The target is a tetratricopeptide repeat-containing protein from Reichenbachiella.

Target sequence: MKNTIKTITFVVAAVLFMNTSSFASGAKEKAVEKAVSVVENGAPDDWMLLAEQADYLIKKNAGIANAKGWIQESLSIKEAPYNLEVMGDYYSKCNLNKQATEYYIKSMDAMKVENANVNTTHIQDKIAALR

Starting minibinder sequence: NNMKKLSEREKNAVVGAFIARIILLSALRSIIEKEIRKVENDNSISSKERKSQVKELEDHLELVSVSIVNTKVGKSDFIKEQKAA

Folding the sequences together gives this model.
């Protein structure tokens, strides 16, 4: 069991290391640069800004690993319906449906804490689309 | 946009390389998913140890999944830029 996990770890590292060339359009590189500039010029504890720039990158299919870092930082400051949903969207983009569902449920719970009668249909639709 | 227009043979070779990488990464993802299920059902280890091993495997699963997304996006962008060239 532990030797199998070590083998998987080695294979993952080897496969990812061997991909030394990247192909990205200039538009996606500029999207990442724009988002980084906005974050760097903002307040370091602005959880809404971090989530908004992560959301922007996820929708552009640009810098999604960078987006995750900002979502994590955003959530460490405050767990809100919006940034919980953005984390769900990140996992959905990666086809990690278990984790996406977990964060979408957390988002709905946070919405209901703010307003017990809130309409959660859009989140429920996102969960259903995961299959 | 600095992309030069390639011949059909050159375009097919690049697209083929993207496809081959997607297949490789998808196979690796499947292997990791199967190992997660195996660990989750392993009653010979404590619940705490199962959660720790699953977490490690899920971290690897995420890295591979992100690479699949980036490779698919790169393939799509290459095709779009060749049409625009």
């Amino acid at each position: 069991m532990k030797n199998t996990i070590k083998t998987i770890t080695f294979v993952v590292a080897a496969v990812l290391f061997m991909n030394t060339s990247s192909f990205a359009s200039g538009a996606k590189e500029k999207a990442v640069e724009k988002a980084v500039s906005v974050v760097e010029n903002g307040a370091p504890d602005d959880w809404m800004l971090l989530a908004e720039q992560a959301d922007y990158l996820i929708k552009k299919n640009a810098g999604i690993a960078n987006a995750k870092g900002w979502i994590q930082e955003s959530l460490s400051i405050k767990e809100a319906p919006y940034n919980l949903e953005v984390m769900g969207d990140y996992y959905s983009k990666c086809n990690l449906n278990k984790q996406a569902t977990e964060y979408y449920i957390k988002s709905m719970d946070a919405m209901k804490v703010e307003n017990a009668n809130v309409n959660t249909t859009h989140i429920q639709d996102k969960i259903a689309a995961l299959r | 946009n600095n992309m030069k227009k390639l011949s059909e043979r050159e375009k097919n070779a690049v697209v083929g390389a993207f496809i081959a990488r997607i297949i490789l990464l998808s196979a690796l993802r499947s292997i990791i998913e199967k190992e997660i299920r195996k660990v989750e059902n392993d009653n010979s280890i404590s619940s705490k140890e199962r959660k720790s091993q699953v977490k490690e495997l899920e971290d690897h699963l995420e890295l591979v999944s992100v690479s699949i997304v980036n490779t698919k996006v790169g393939k799509s962008d290459f095709i779009k830029e060749q049409k625009a060239a």

None of these binders has been made or tested, so every structure and binding effect described here is a prediction.

## Variant 1

The binder's glutamine 53 changes to aspartate, serine 67 to glycine and asparagine 70 to aspartate. Predicted binding is weaker than for the parent, the starting design, which is kept.

Asp53 still packs against target Ile5 and adds a salt bridge to target Lys2, while positions 67 and 70 remain peripheral. However, binder Arg29 loses its hydrogen bonds to the backbone of target Cys94 and Asn95. Glycine may also destabilize the second helix.

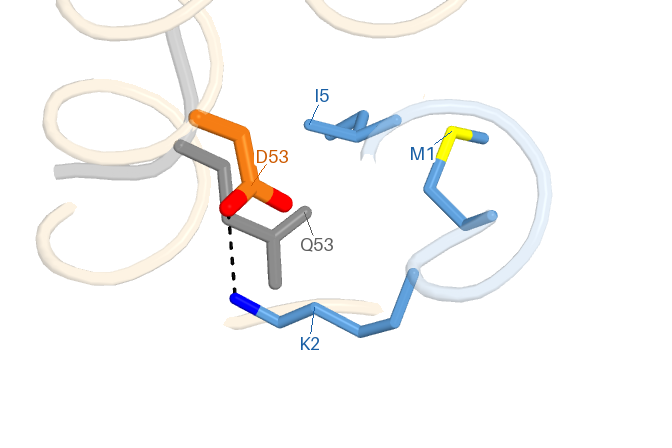
Glutamine 53 to aspartate, with the old side chain gray, the new one orange, and target Met1, Lys2 and Ile5 blue. Throughout, dashed lines are the polar contacts of just the one model drawn; some don't hold up in repeat predictions, and the text doesn't count them.

## Variant 2

With leucine 24 to serine, isoleucine 32 to phenylalanine and glutamate 62 to lysine, predicted binding drops sharply.

In the parent, Leu24 and Ile32 meet target Val15 and Ile8, while Glu62 forms a salt bridge with target Lys68 and a hydrogen bond with target Tyr90. The variant cannot be placed reliably, but repulsion between the two lysines is a plausible contributor.

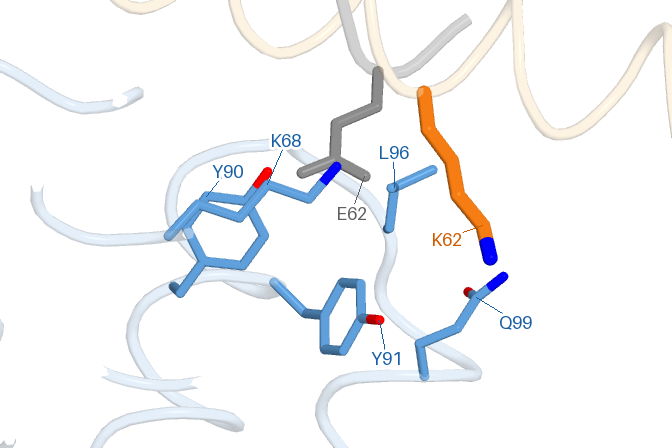
Glutamate 62 to lysine, near target Lys68, Tyr90 and Leu96.

## Variant 3

If lysine 11 changes to phenylalanine, glutamate 58 to aspartate and valine 69 to phenylalanine, binding is expected to rise. This variant becomes the parent.

On the binder's second helix, Val69 reaches only target Lys93, whereas Phe69 also covers target Asn61 and Ile64. Asp58 preserves the salt bridge to target Lys98, and position 11 makes no lasting contact. The ring's broader packing is the likeliest explanation, though no substitution is tested alone.

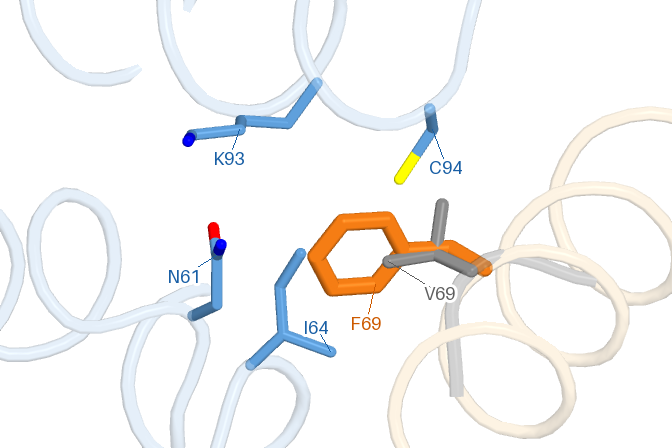
Valine 69 to phenylalanine, beside target Asn61, Ile64 and Lys93.

## Variant 4

Following alanine 17 to arginine, phenylalanine 18 to tyrosine and glutamate 62 to serine, the target is predicted to be bound far less well than by the parent.

No dependable complex emerges. In the parent, Ala17 lies off the interface and Phe18 touches target Phe23. Serine, short and neutral, cannot reproduce the salt bridge from binder Glu62 to target Lys68.

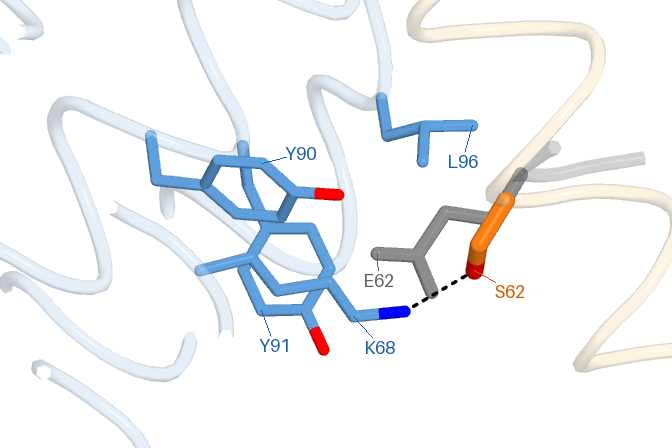
Glutamate 62 to serine, with target Lys68, Tyr90, Tyr91 and Leu96.

## Variant 5

Modelled binding for arginine 21 to histidine, glutamate 56 to leucine and phenylalanine 69 to isoleucine is weaker than the parent's.

Each position gives something up: 21 its packing against target Thr20, 56 its hydrogen bond to target Thr9 and contact with Met1, and 69 its reach to target Ile64. Any of these losses could contribute.

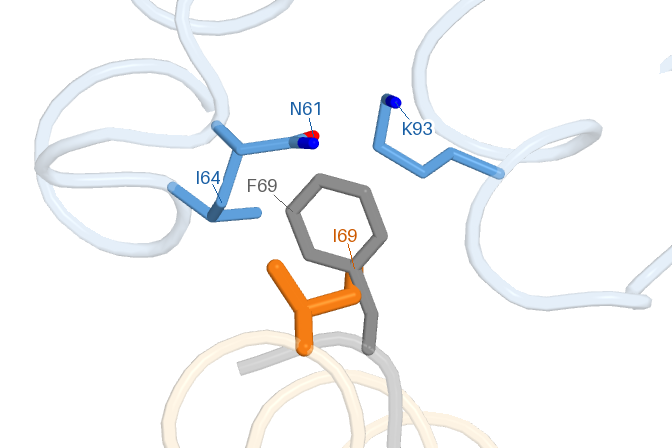
Phenylalanine 69 to isoleucine, beside target Asn61, Ile64 and Lys93.

## Variant 6

With arginine 21 to histidine, glutamate 62 to leucine and leucine 63 to valine, computed binding falls steeply.

The new contacts are too uncertain to interpret. Leucine could offer packing at position 62, but cannot replace glutamate's polar bonds to target Lys68 and Tyr90. Valine also shortens the side chain that rests on target Leu16 in the parent.

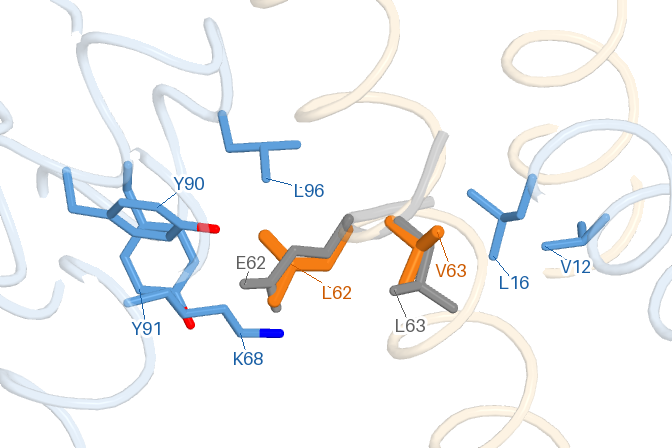
Glutamate 62 to leucine and leucine 63 to valine, with target Leu16, Lys68 and Tyr90.

## Variant 7

If the binder takes alanine 17 to leucine, leucine 24 to methionine and glutamate 56 to asparagine, predicted binding stays about level. The parent is retained.

Position 17 remains out of contact, and Met24 meets target Val15 as leucine does. Asn56 loses the hydrogen bond to target Thr9, suggesting that this bond is dispensable.

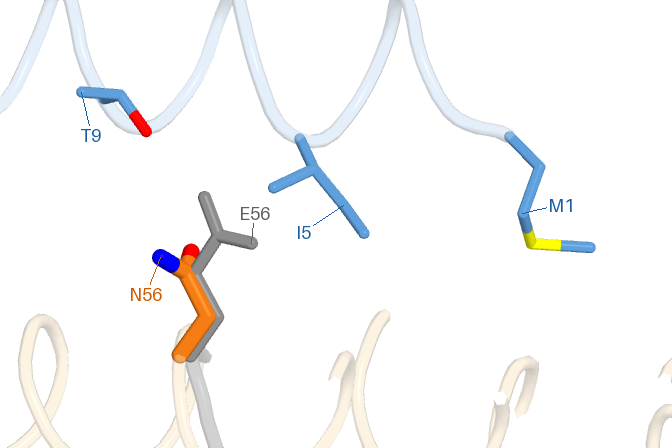
Glutamate 56 to asparagine, near target Met1, Ile5 and Thr9.

## Variant 8

After phenylalanine 18 to tyrosine, asparagine 70 to leucine and glutamate 81 to alanine, the target is expected to be bound about as well as by the parent, which stays.

Tyr18 trades packing against target Phe23 for a hydrogen bond to its backbone. Leu70 settles against target Ile64, while Ala81 keeps target Phe23 but loses Ser25. Small gains and losses may cancel.

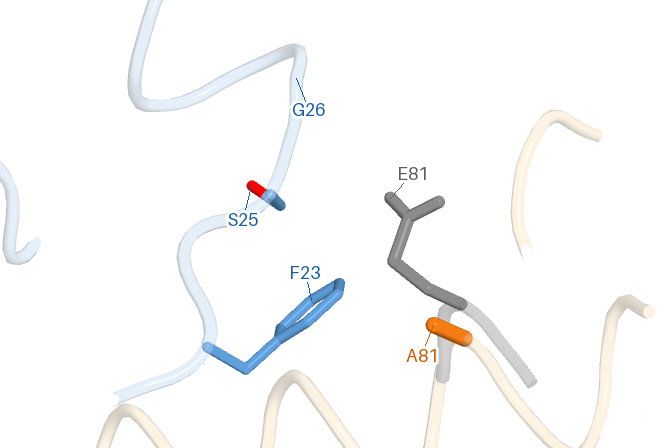
Glutamate 81 to alanine, beside target Phe23, Ser25 and Gly26.

## Variant 9

Predicted binding for methionine 3 to tyrosine, glutamate 35 to leucine and phenylalanine 78 to tyrosine roughly matches the parent's, and nothing is carried forward.

Leu35 packs against target Thr4 and Ile8 as glutamate does, so charge seems unnecessary there. Tyr78 maintains contact with target Phe23, while the binder's loop position 3 loses it.

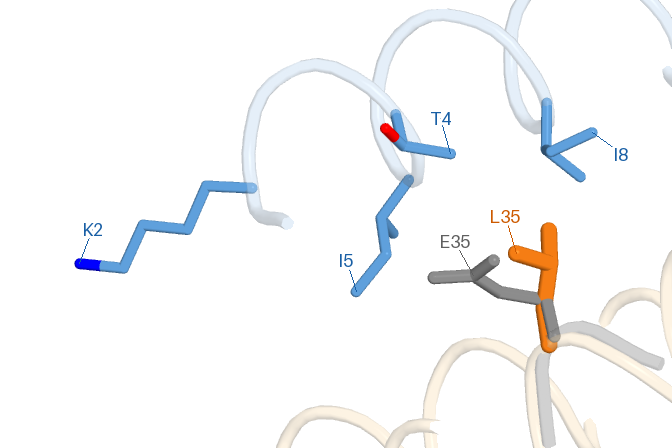
Glutamate 35 to leucine, near target Thr4 and Ile8.

## Variant 10

With leucine 28 to threonine, phenylalanine 69 to valine and asparagine 70 to aspartate, modelled binding goes down.

Leu28, on the binder's first helix, sits against target Val11, Val12 and Val15, which the smaller, more polar threonine only grazes. Val69 loses target Asn61 and Ile64, and position 70 stays marginal. Thinner packing on both helices probably explains the decline.

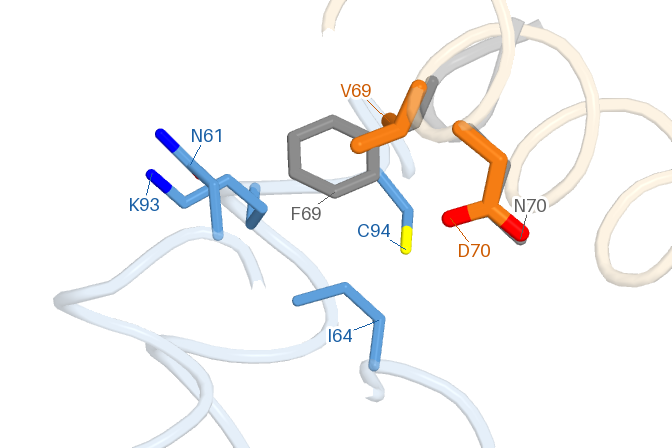
Phenylalanine 69 to valine and asparagine 70 to aspartate, with target Asn61, Ile64 and Lys93.

## Variant 11

If arginine 21 changes to leucine, aspartate 58 to serine and glutamate 62 to isoleucine, binding is predicted to weaken greatly.

Ile62 still touches target Leu96 but forms neither polar bond to target Lys68 and Tyr90. Ser58 loses the salt bridge to target Lys98, and Leu21 leaves target Thr20. The remaining packing apparently cannot compensate.

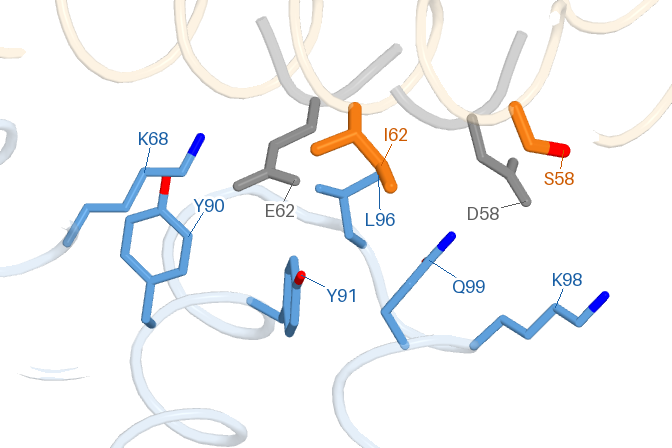
Glutamate 62 to isoleucine and aspartate 58 to serine, with target Lys68, Tyr90, Leu96 and Lys98.

## Variant 12

Following glutamate 56 to tryptophan, leucine 57 to tyrosine and aspartate 77 to isoleucine, the modelled hold on the target is weaker than the parent's.

Trp56 finds no stable partner, and Tyr57 loses most of leucine's packing against target Ile5 and Ile8. Large rings may fit poorly along this target helix. Ile77 also forfeits the salt bridge to target Lys28.

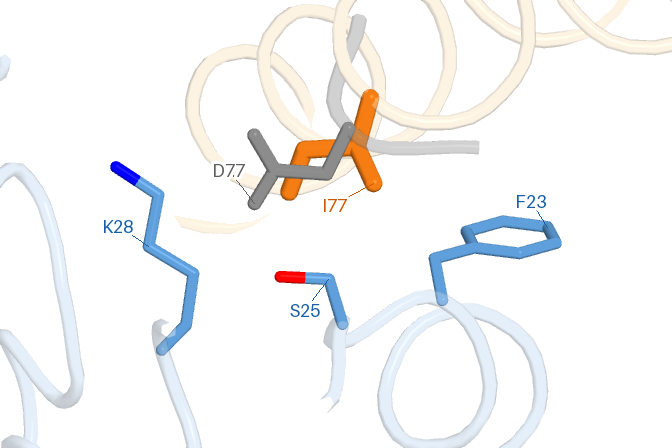
Aspartate 77 to isoleucine, beside target Phe23, Ser25 and Lys28.

## Variant 13

Computed binding for leucine 24 to tyrosine, isoleucine 32 to tyrosine and glutamate 62 to tryptophan is far below the parent's.

Without a trustworthy structure, the cause is inferred. The tyrosines may crowd target Val15 and Ile8, where the parent presents aliphatic side chains, and tryptophan offers no charge to pair with target Lys68.

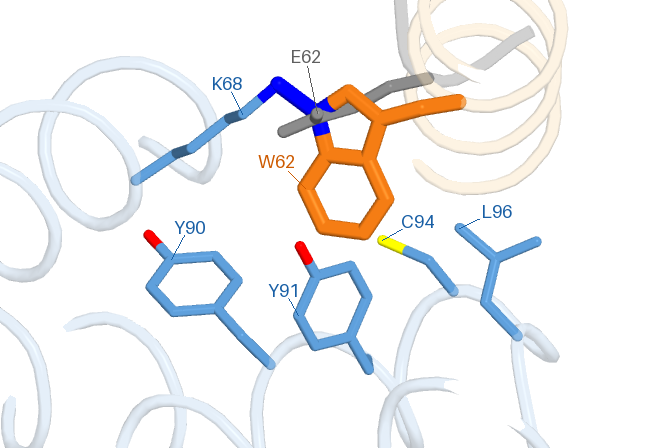
Glutamate 62 to tryptophan, near target Lys68, Tyr90 and Leu96.

## Variant 14

With glutamate 56 to arginine, glutamate 62 to arginine and phenylalanine 69 to tyrosine, predicted binding falls heavily.

The binder's placement is uncertain. Arg62 would put a positive charge beside target Lys68, where the parent has a salt bridge. That likely penalty prevents a separate judgment of the other two substitutions.

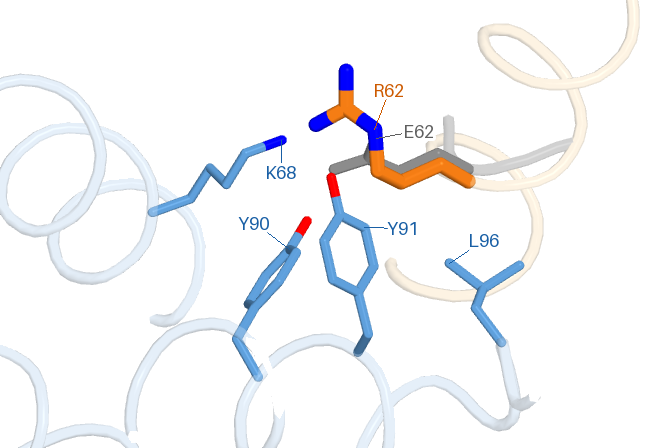
Glutamate 62 to arginine, overlaid on the parent's pose, with target Lys68 and Tyr90.

## Variant 15

If isoleucine 32 changes to alanine, glutamate 35 to isoleucine and glutamate 40 to valine, binding is expected to drop sharply.

Binder Glu62 is intact, yet no reliable complex results. Alanine would remove much of the packing against target Ile8, and valine removes an acid near target Lys98. Two new beta-branched residues may also destabilize the binder's first helix. These effects cannot be separated.

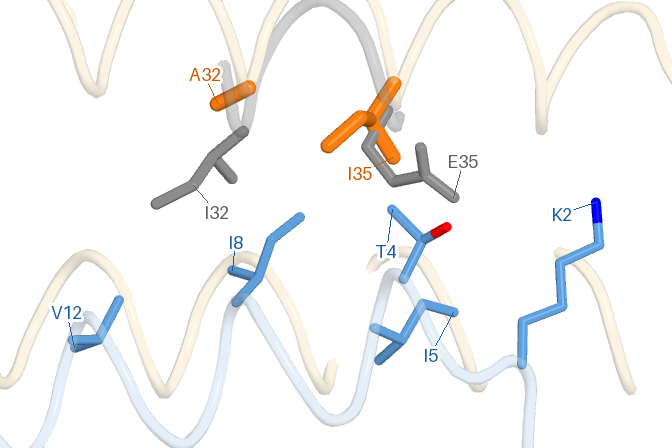
Glutamate 35 to isoleucine and isoleucine 32 to alanine, overlaid on the parent's pose, with target Thr4 and Ile8.

## Variant 16

After asparagine 43 to aspartate, glutamate 56 to isoleucine and histidine 60 to asparagine, the target is predicted to be bound better than by the parent. This variant becomes the new parent.

Ile56 keeps target Met1 and trades the bond to target Thr9 for packing against Ile5. Asn60 preserves histidine's hydrogen bond to target Thr9 and contact with Val12, while Asp43 has no steady partner. Binder Leu63 and Val66 gain contacts with target Val12 and Ile64, respectively. Closer nonpolar packing may explain the gain, but hydrophobicity at 56 seems insufficient alone, since leucine and tryptophan make little contact there.

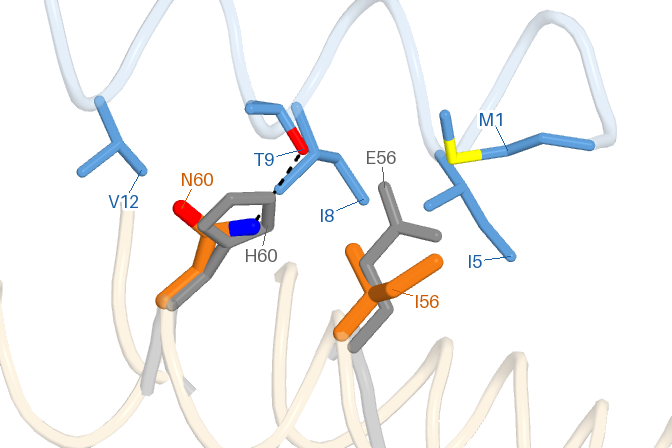
Histidine 60 to asparagine and glutamate 56 to isoleucine, with target Met1, Ile5, Thr9 and Val12.

## Variant 17

Modelled binding for glutamate 35 to tryptophan, isoleucine 56 to glutamate and glutamate 62 to tryptophan is much weaker than the parent's.

No convincing arrangement is found. The variant removes the isoleucine facing target Ile5, adds bulk near target Thr4 and Ile8, and again deprives target Lys68 of its acidic partner.

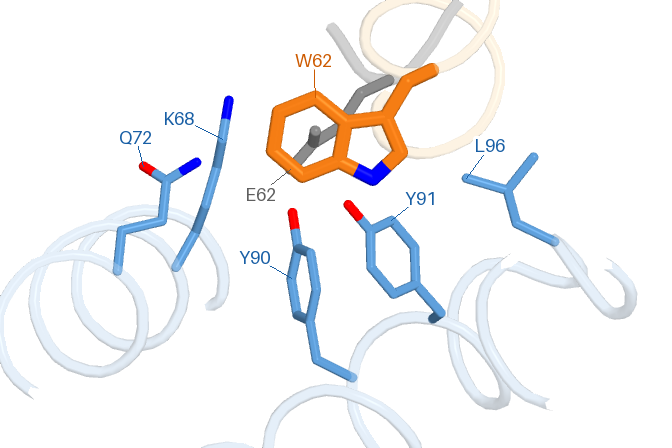
Glutamate 62 to tryptophan, with target Lys68, Gln72 and Tyr90.

## Variant 18

With methionine 3 to phenylalanine, glutamate 35 to histidine and valine 54 to alanine, computed binding holds roughly steady. The parent stays.

Phe3 preserves contact with target Phe23, as His35 does with target Thr4 and Ile8. Ala54 loses only a glancing contact with target Lys98.

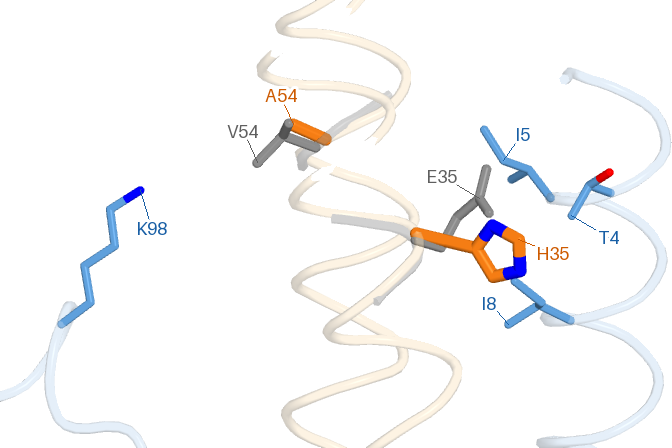
Glutamate 35 to histidine and valine 54 to alanine, with target Thr4, Ile8 and Lys98.

## Variant 19

If methionine 3 changes to valine, leucine 57 to valine and aspartate 77 to glutamate, predicted binding stays about flat. The parent is again retained.

Val3 loses target Phe23, and Val57 keeps target Ile5 but not Ile8. Glu77 exchanges the salt bridge with target Lys28 for a hydrogen bond to target Ser25, suggesting some freedom at this edge.

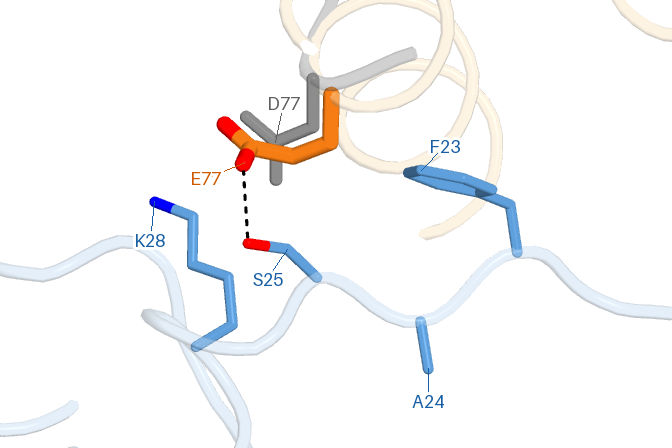
Aspartate 77 to glutamate, near target Phe23, Ser25 and Lys28.

## What the predictions favor

The best design overall is variant 16. It carries lysine 11 to phenylalanine, asparagine 43 to aspartate, glutamate 56 to isoleucine, glutamate 58 to aspartate, histidine 60 to asparagine and valine 69 to phenylalanine.

Final sequence: NNMKKLSEREFNAVVGAFIARIILLSALRSIIEKEIRKVENDDSISSKERKSQVKILDDNLELVSVSIFNTKVGKSDFIKEQKAA

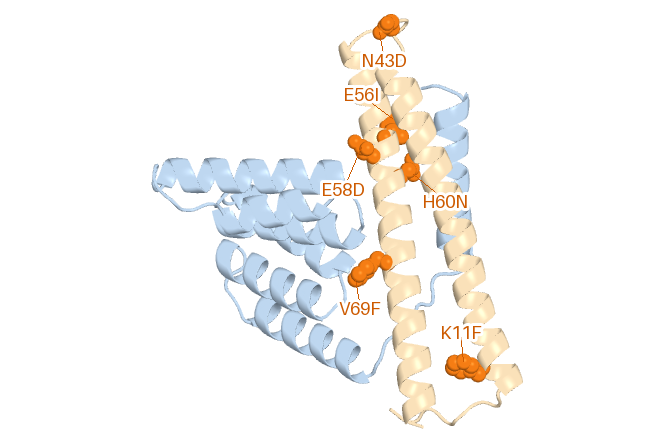
The final complex, with the target pale blue, the binder pale orange and side chains that differ from the start as orange spheres.

Above all, the predictions favor glutamate at binder position 62, facing target Lys68 and Tyr90. Every variant replacing it fares far worse, although each carries other substitutions too. They also favor an acid at 58 for target Lys98, and phenylalanine at 69 to span target Asn61, Ile64 and Lys93.

Along the target's N-terminal helix, the favored binder presents aliphatic side chains at 28, 32, 56, 57 and 63, with a hydrogen-bonding residue at 60 for target Thr9. Binder position 3 appears permissive, and 35 accepts leucine or histidine.

The changes to avoid are removing or reversing the charge at 62, shrinking 28, 32 or 69, and placing large aromatic rings at 32, 56 or 57. Because substitutions come in groups, each warning is an inference, best supported at position 62.